# A nanobody against a helical face of acylphosphatase

A single tryptophan stood out among the small hydrophobic and charged side chains of the site studied here, on the acylphosphatase of an uncultured Roseobacter species.

Target sequence: MTCGAILTLTGQLSAESALPWIHHRGQLLNLAGWVRREDDQTIRMALAGPEPLIEAMEIACSLGPGDVLVDTITRARHTFDEKPDTFVML

Starting nanobody (VHH): EVQLVESGGGLVQPGGSLRLSCAASGYTFSIYANGWYRQAPGKGREFVAAISSSGTTLYADSVKGRFTISRDNSKNTVYLQMNSLRAEDTAVYYCAAVYLGPLNIKYWGQGTQVTVSS

Modelled complex:
């Protein structure tokens, strides 16, 4: 079963390595969707995939990337207008 | 009061093995995800491994195939079996607990030292 979710990461997220790390993690989990930096304190992603893998992504973001401090993650249900088949960095 | 207490660290030769334990109390263990991260002197935090409440595991690329995370709900304990240890695995290893609700709740322990030295 494929689920859709928006994860919003808030914290001290300015390190350039953070977005590529998150992108790589999502690809390894075979999730689809997108990830982008909103600003130095906010990274947002939309994920499509099985619920256990979306949960794994949320856990990974909570514990790493190593060069940043993720203070909070919020998760919201998301409906994609067109179902994605790849995970892109915007 | 939530507590996460790591143990099992120590000094080991390259190629050796260690098993870390993380004893948890003060929260409903079965509904939290758990994980390990590590920090070497002068370096940032590094994600190591995590296991969801349903048993889904994930690993950092640098440890995949060598480390195994597991959990035992009857003992409220998370384990990290570390095999084929290398000098670059030297770090303080921290256990963490994460609640994946509408608002994430995170707890972490005080850490246990792992030193891999020839």
């Amino acid at each position: 079963m494929t689920c859709g979710a928006i994860l919003t990461l808030t914290g001290q997220l300015s390190a350039e390595s953070a977005l590529p790390w998150i992108h790589h993690r999502g690809q390894l989990l075979n999730l689809a969707g997108w990830v982008r930096r909103e600003d130095d304190q906010t990274i947002r992603m939309a994920l499509a995939g099985p619920e256990p893998l979306i949960e794994a992504m949320e856990i990974a973001c909570s514990l790493g990337p190593g060069d940043v401090l993720v203070d909070t993650i919020t998760r919201a249900r998301h409906t994609f207008d067109e179902k994605p088949d790849t995970f892109v960095m915007l | 009061e939530v507590q996460l207490v790591e143990s099992g660290g120590g000094l080991v030769q390259p190629g050796g093995s260690l098993r870390l334990s993380c004893a948890a109390s003060g929260y409903t263990f079965s509904i939290y995800a758990n994980g390990w991260y590590r920090q070497a002197p002068g370096k940032g935090r590094e994600f190591v491994a995590a296991i969801s409440s349903s048993g889904t595991t994930l690993y950092a690329d640098s440890v995949k195939g060598r480390f195994t995370i597991s959990r035992d709900n009857s003992k409220n304990t998370v384990y990290l079996q570390m095999n084929s240890l290398r000098a670059e695995d030297t770090a303080v290893y921290y256990c963490a607990a994460v609640y994946l609700g509408p608002l994430n709740i995170k707890y972490w322990g005080q850490g246990t030292q792992v030193t891999v030295s020839s």

All structures and effects below came from a structural model and remain plausible but untested predictions. Residues were numbered sequentially along each chain, without an antibody numbering scheme. Each trial altered the reference, meaning the best binder so far, and was compared with it.

At the start, the binder's CDR loops lay mainly against the target helix bearing E55, E58, I59 and L63. In the binder's framework, F47 rested on target W21 and L63, R45 formed a backbone hydrogen bond with target G66, and D61 engaged target H24 and R25.

## CDR2 and CDR3 along the acidic helix

Trial 1 made the substitution L100→R in CDR3, where leucine lay against target E55, E58 and I59. The variant was predicted to bind far worse and had no reliable pose. Nearby glutamates would seem to suit arginine, but in this setting they may not have compensated for the loss of leucine's hydrophobic contact.

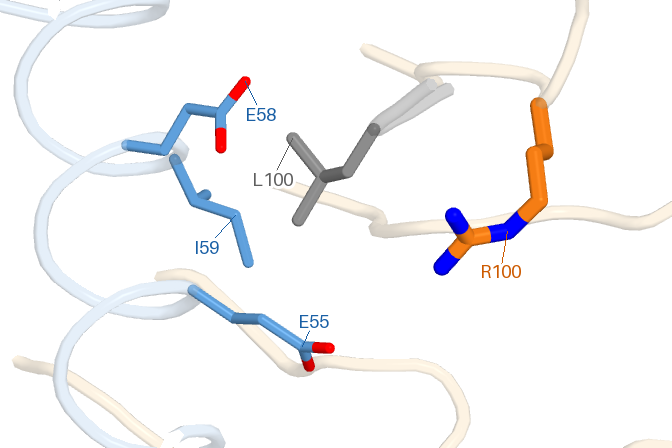
L100→R overlaid on the reference pose, with the old side chain gray, the new one orange, and target E55, E58 and I59 blue. The close-ups each come from a single predicted structure, whose polar contacts are dashed; the text counts only contacts that most of the models share.

Trial 2 introduced S54→L in CDR2, at a serine that only grazed target E55. This was a much poorer predicted binder, with no dependable placement. So slight an original contact did not explain the loss.

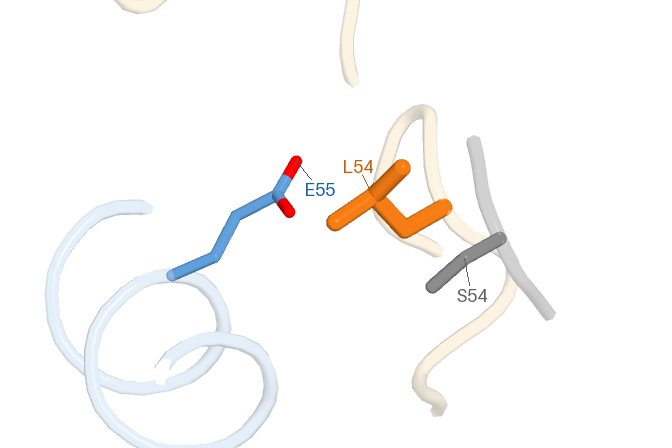
S54→L beside target E55.

Trial 3 combined L58→N, V98→F and N104→V. The leucine had touched target A56 and A60, the valine had touched target S62 and L63, and the asparagine had hydrogen-bonded to target E58 while resting on I73. The combination was far inferior by the score, and its pose was uncertain. Lost hydrophobic contact, crowding and a missing hydrogen bond were all possible causes.

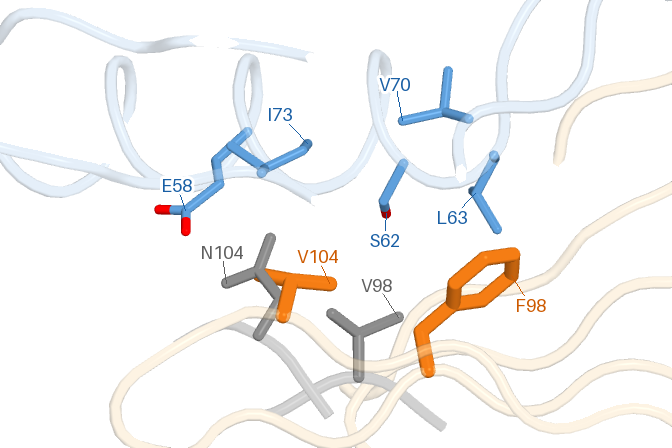
N104→V and V98→F with target E58, S62, L63, V70 and I73.

In trial 4, L100→N replaced the leucine on target E55, E58 and I59 with a small amide. The change was predicted to be severely damaging. No clear pose emerged, perhaps because asparagine could neither cover the isoleucine nor form salt bridges with the glutamates.

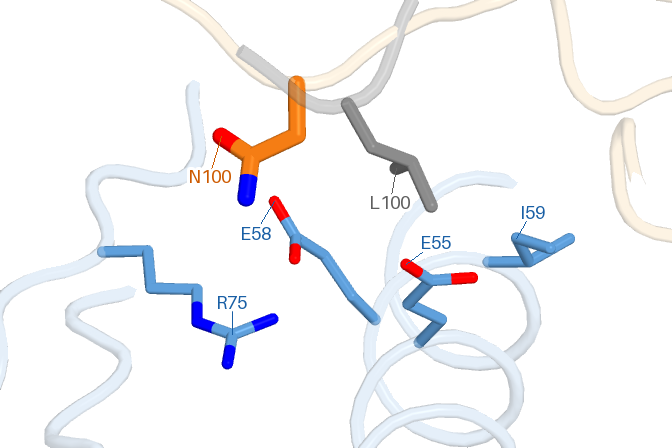
L100→N overlaid on the reference pose, with target E55, E58, I59 and R75.

## The strand and its neighbouring helix

Trial 5 tested N104→H at the CDR3 asparagine that bonded to target E58 and touched I73. The variant was predicted to bind better and became the reference. The histidine hydrogen-bonded to target S62 and the backbone of D71, and lay against T72 and I73, suggesting that its ring bridged helix and strand. Binder R45 also gained hydrogen bonds to the target backbone at P65 and V68, and binder F47 reached target G64.

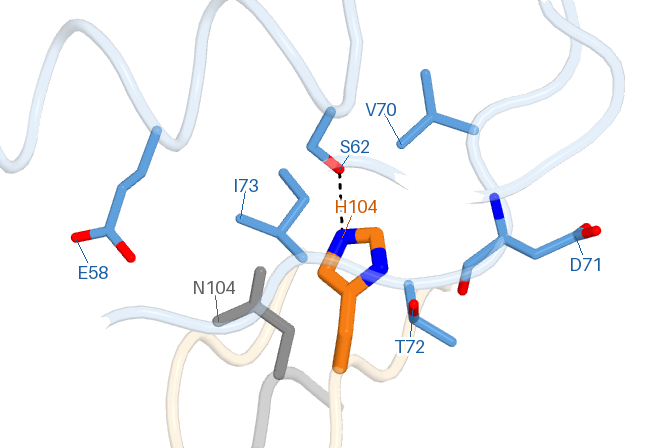
N104→H among target E58, S62, V70, D71, T72 and I73.

Trial 6 applied L100→R with H104 in place, again removing the leucine from the target helix. The result was far inferior by the score and could not be placed reliably. The histidine alone was evidently insufficient to accommodate the arginine.

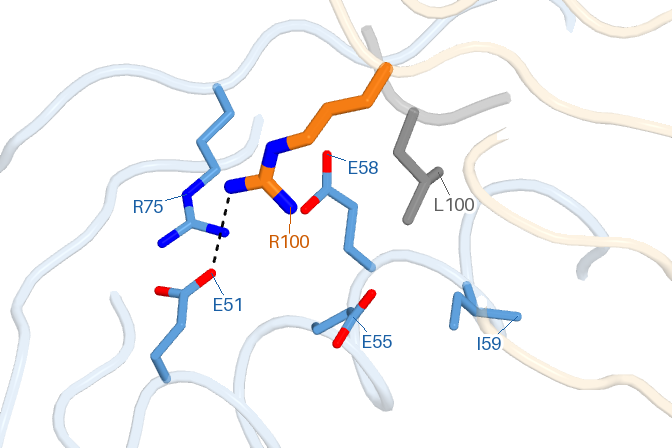
L100→R with target E51, E55, E58, I59 and R75.

## Around the target glutamates

Trial 7 made S53→T in CDR2, where serine had only marginal contact with target E55. The substitution was predicted to be advantageous and was carried forward. Threonine formed a hydrogen bond to that glutamate, possibly because its branched side chain held the hydroxyl in a suitable orientation.

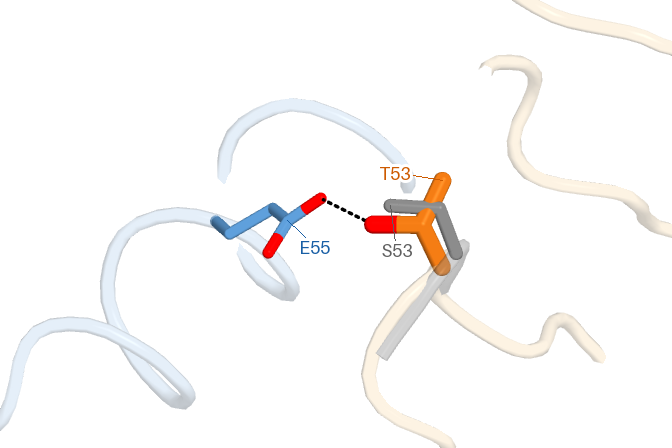
S53→T beside target E55.

Trial 8 brought together T53→D, L100→R and H104→R. The threonine had bonded to target E55, the leucine had touched target E58 and I59, and the histidine had linked target S62 with D71, T72 and I73. Predicted binding was far worse, with no trustworthy pose. Aspartate may have repelled target E55, although its effect could not be separated from the others.

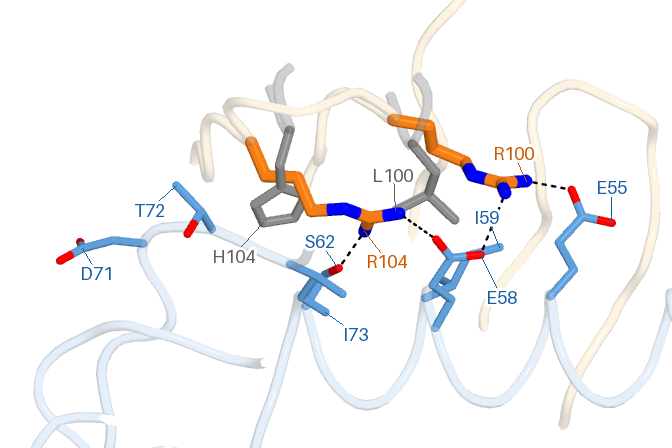
H104→R and L100→R with target E55, E58, I59, S62, D71, T72 and I73.

Trial 9 made L100→R alone in the reference carrying T53 and H104, where leucine contacted target E58 and I59. It gave a much poorer predicted binder. Arginine formed a salt bridge with target E58 but left I59 and approached the positively charged R75. Binder L58, Y59 and H104 also lost, respectively, contact with target A60, a hydrogen bond to target R25 and packing against target S62. The salt bridge apparently did not repay these costs.

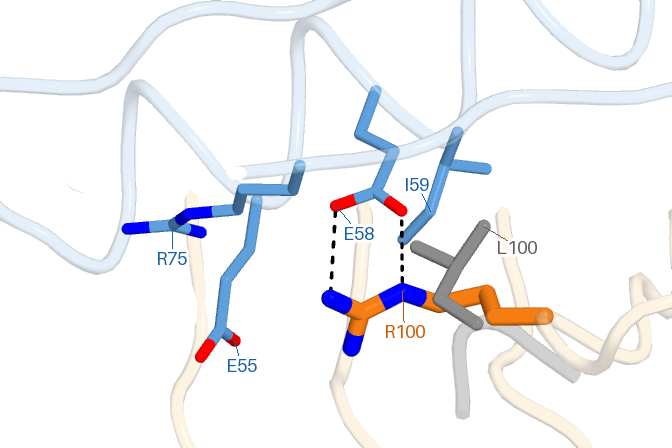
L100→R with target E55, E58, I59 and R75.

Trial 10 combined L58→M, L100→R and L103→P. Binder L58 had rested on target A56 and A60, and L100 on target E58 and I59, whereas L103 had no persistent contact. The variant was predicted to bind far better, and all three substitutions entered the reference.

Arginine now formed salt bridges with target E51, E55 and E58, although target R75 remained close. Methionine covered target A56 and I59, proline made no lasting contact, and binder H104 lost its packing against target S62 while keeping the hydrogen bond. Methionine may have replaced the contact with I59 that arginine gave up, and proline may have shaped CDR3 to direct arginine toward the glutamates. Neither was tested alone, so the gain could be assigned only to the combination.

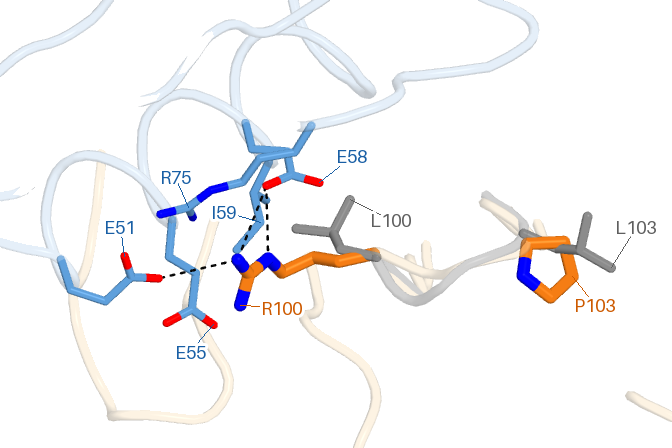
L100→R and L103→P with target E51, E55, E58, I59 and R75.

## The strand backbone and the helix surface

Trial 11 made T56→Y, H104→G and K106→V. The threonine had touched target A56, the histidine had bridged helix and strand, and the lysine had hydrogen-bonded to the target backbone at S62 and V70. Together the changes were predicted to be highly damaging. Tyrosine reached target L29, L53 and A56, glycine made a backbone hydrogen bond with target I73, and valine merely touched target S62. Binder R45 lost its bond to target P65. The missing histidine and lysine hydrogen bonds probably outweighed the new contacts.

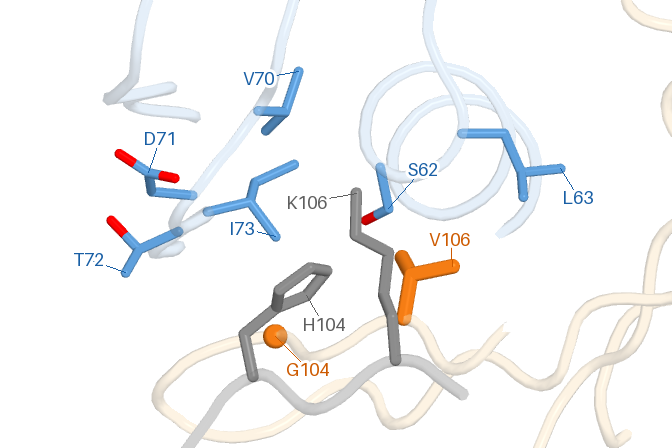
H104→G and K106→V with target S62, L63, V70, D71, T72 and I73.

In trial 12, S52→Y replaced a CDR2 serine lying against target E55. The variant was far inferior by the score and lacked a credible pose. There may have been too little room for an aromatic ring so close to the helix.

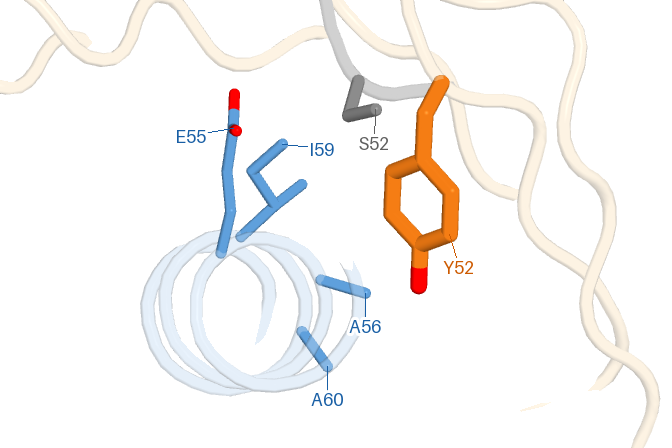
S52→Y with target E55, A56, I59 and A60.

Trial 13 used V98→A to shorten the CDR3 side chain resting on target L63. Binding was predicted to be much worse, and the placement became uncertain. Valine's methyl groups probably filled a hydrophobic space that alanine left open.

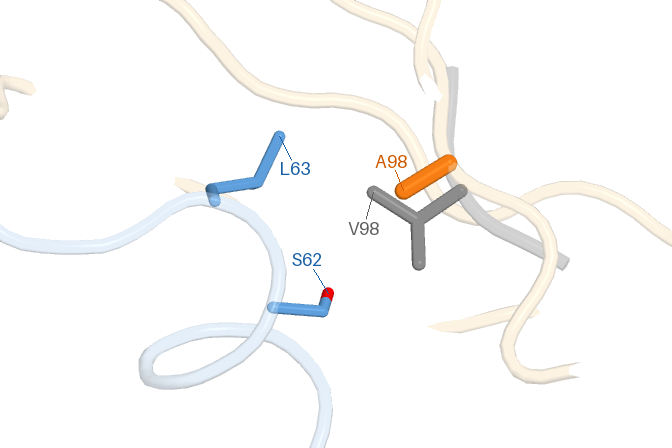
V98→A beside target S62 and L63.

Trial 14 tested H104→R alone, replacing the ring that bonded to target S62 and D71 and lay on T72 and I73. This was a far poorer predicted binder. Arginine formed a salt bridge with target E58, touched I73 and bonded to its backbone, while the backbone of binder T53 gained a bond to target E55. However, histidine's hydrogen bonds disappeared, as did the contacts of binder R45 and F47 with target P65 and G64. Binder R100 also stopped packing against target E58, suggesting that the two arginines competed for it.

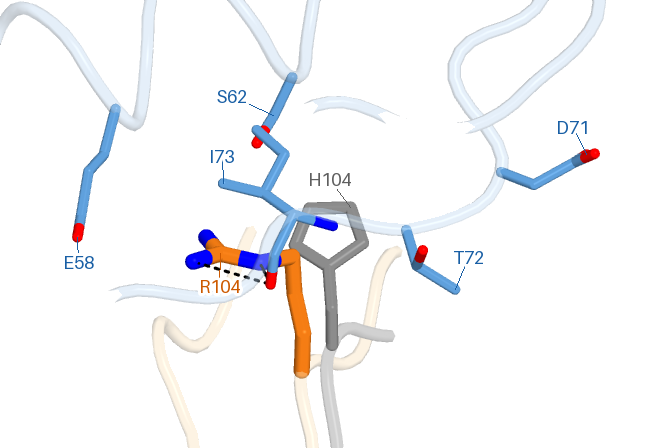
H104→R among target E58, S62, D71, T72 and I73.

## The N-terminal half of the acidic helix

Trial 15 combined A33→L in CDR1 with S52→K and T56→I in CDR2, at residues touching target I59, E55 and A56, respectively. The set was predicted to be severely damaging and yielded no reliable pose. All three side chains grew, making crowding plausible, but none could be singled out.

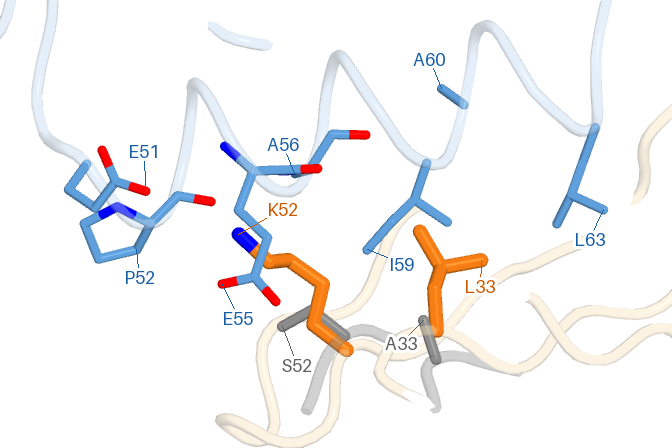
S52→K and A33→L overlaid on the reference pose, with target E51, P52, E55, A56, I59, A60 and L63.

Trial 16 made S52→R at the serine adjoining target E55. The variant was predicted to bind far worse, and its position was unresolved. Taken with the tyrosine and lysine variants, this suggested that small size mattered more here than complementary charge.

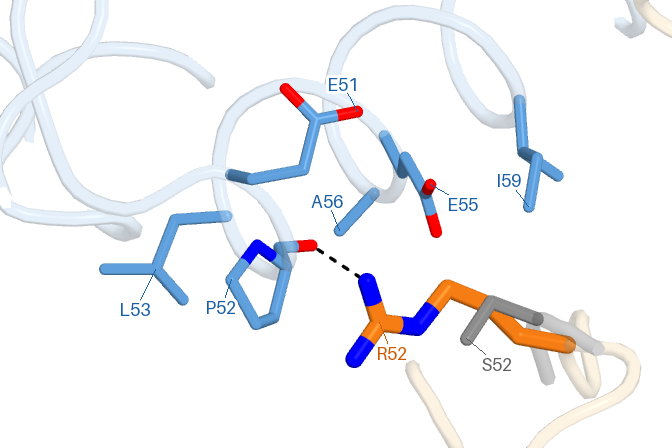
S52→R with target E51, P52, L53, E55, A56 and I59.

Trial 17 introduced R100→H at the arginine paired with target E51, E55 and E58. By the score, it was far inferior. Histidine hydrogen-bonded to target E58 and lay against E58 and I59. Binder M58 moved from target I59 to L29, and binder V98 gained contact with target S62. A shorter, mostly neutral side chain probably could not replace the salt bridges.

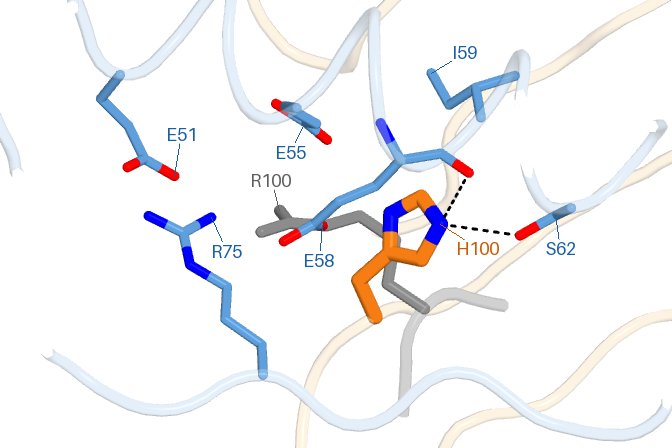
R100→H with target E51, E55, E58, I59, S62 and R75.

## The interface as a whole

The best design was that of trial 10, which carried S53→T, L58→M, L100→R, L103→P and N104→H. It was predicted to bind far better than the starting nanobody, and its interface was modelled with confidence.

Final nanobody: EVQLVESGGGLVQPGGSLRLSCAASGYTFSIYANGWYRQAPGKGREFVAAISTSGTTMYADSVKGRFTISRDNSKNTVYLQMNSLRAEDTAVYYCAAVYRGPPHIKYWGQGTQVTVSS

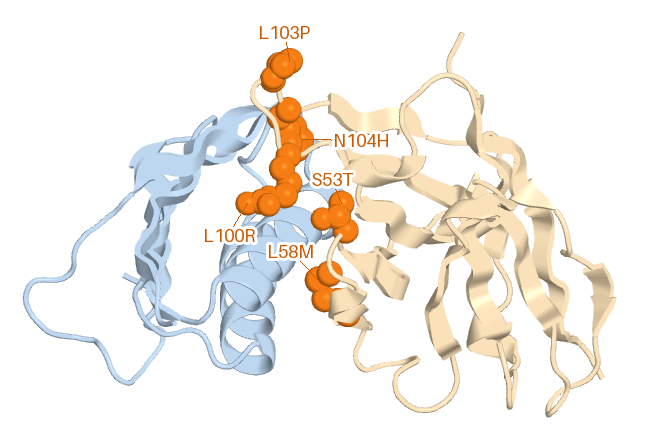
The final complex, with the target pale blue, the binder pale orange and the side chains that differ from the start as orange spheres.

The predictions favored a binder that covered target I59 and L63 with hydrophobic side chains, supplied by A33, F47, M58 and V98, and surrounded them with polar contacts. Histidine was preferred at binder position 104, between helix and strand, and threonine at 53, beside target E55. Binder R45 and K106 bonded to the target backbone, though neither was tested alone. Arginine at 100 suited the target glutamates only when accompanied by binder M58 and P103.

The predictions disfavored large side chains at binder position 52, leucine at 54, alanine at 98, asparagine or histidine at 100, and arginine at 104. On this acidic helix, added positive charge was favored only when it reached the glutamate cluster while the neighbouring hydrophobic surface stayed covered.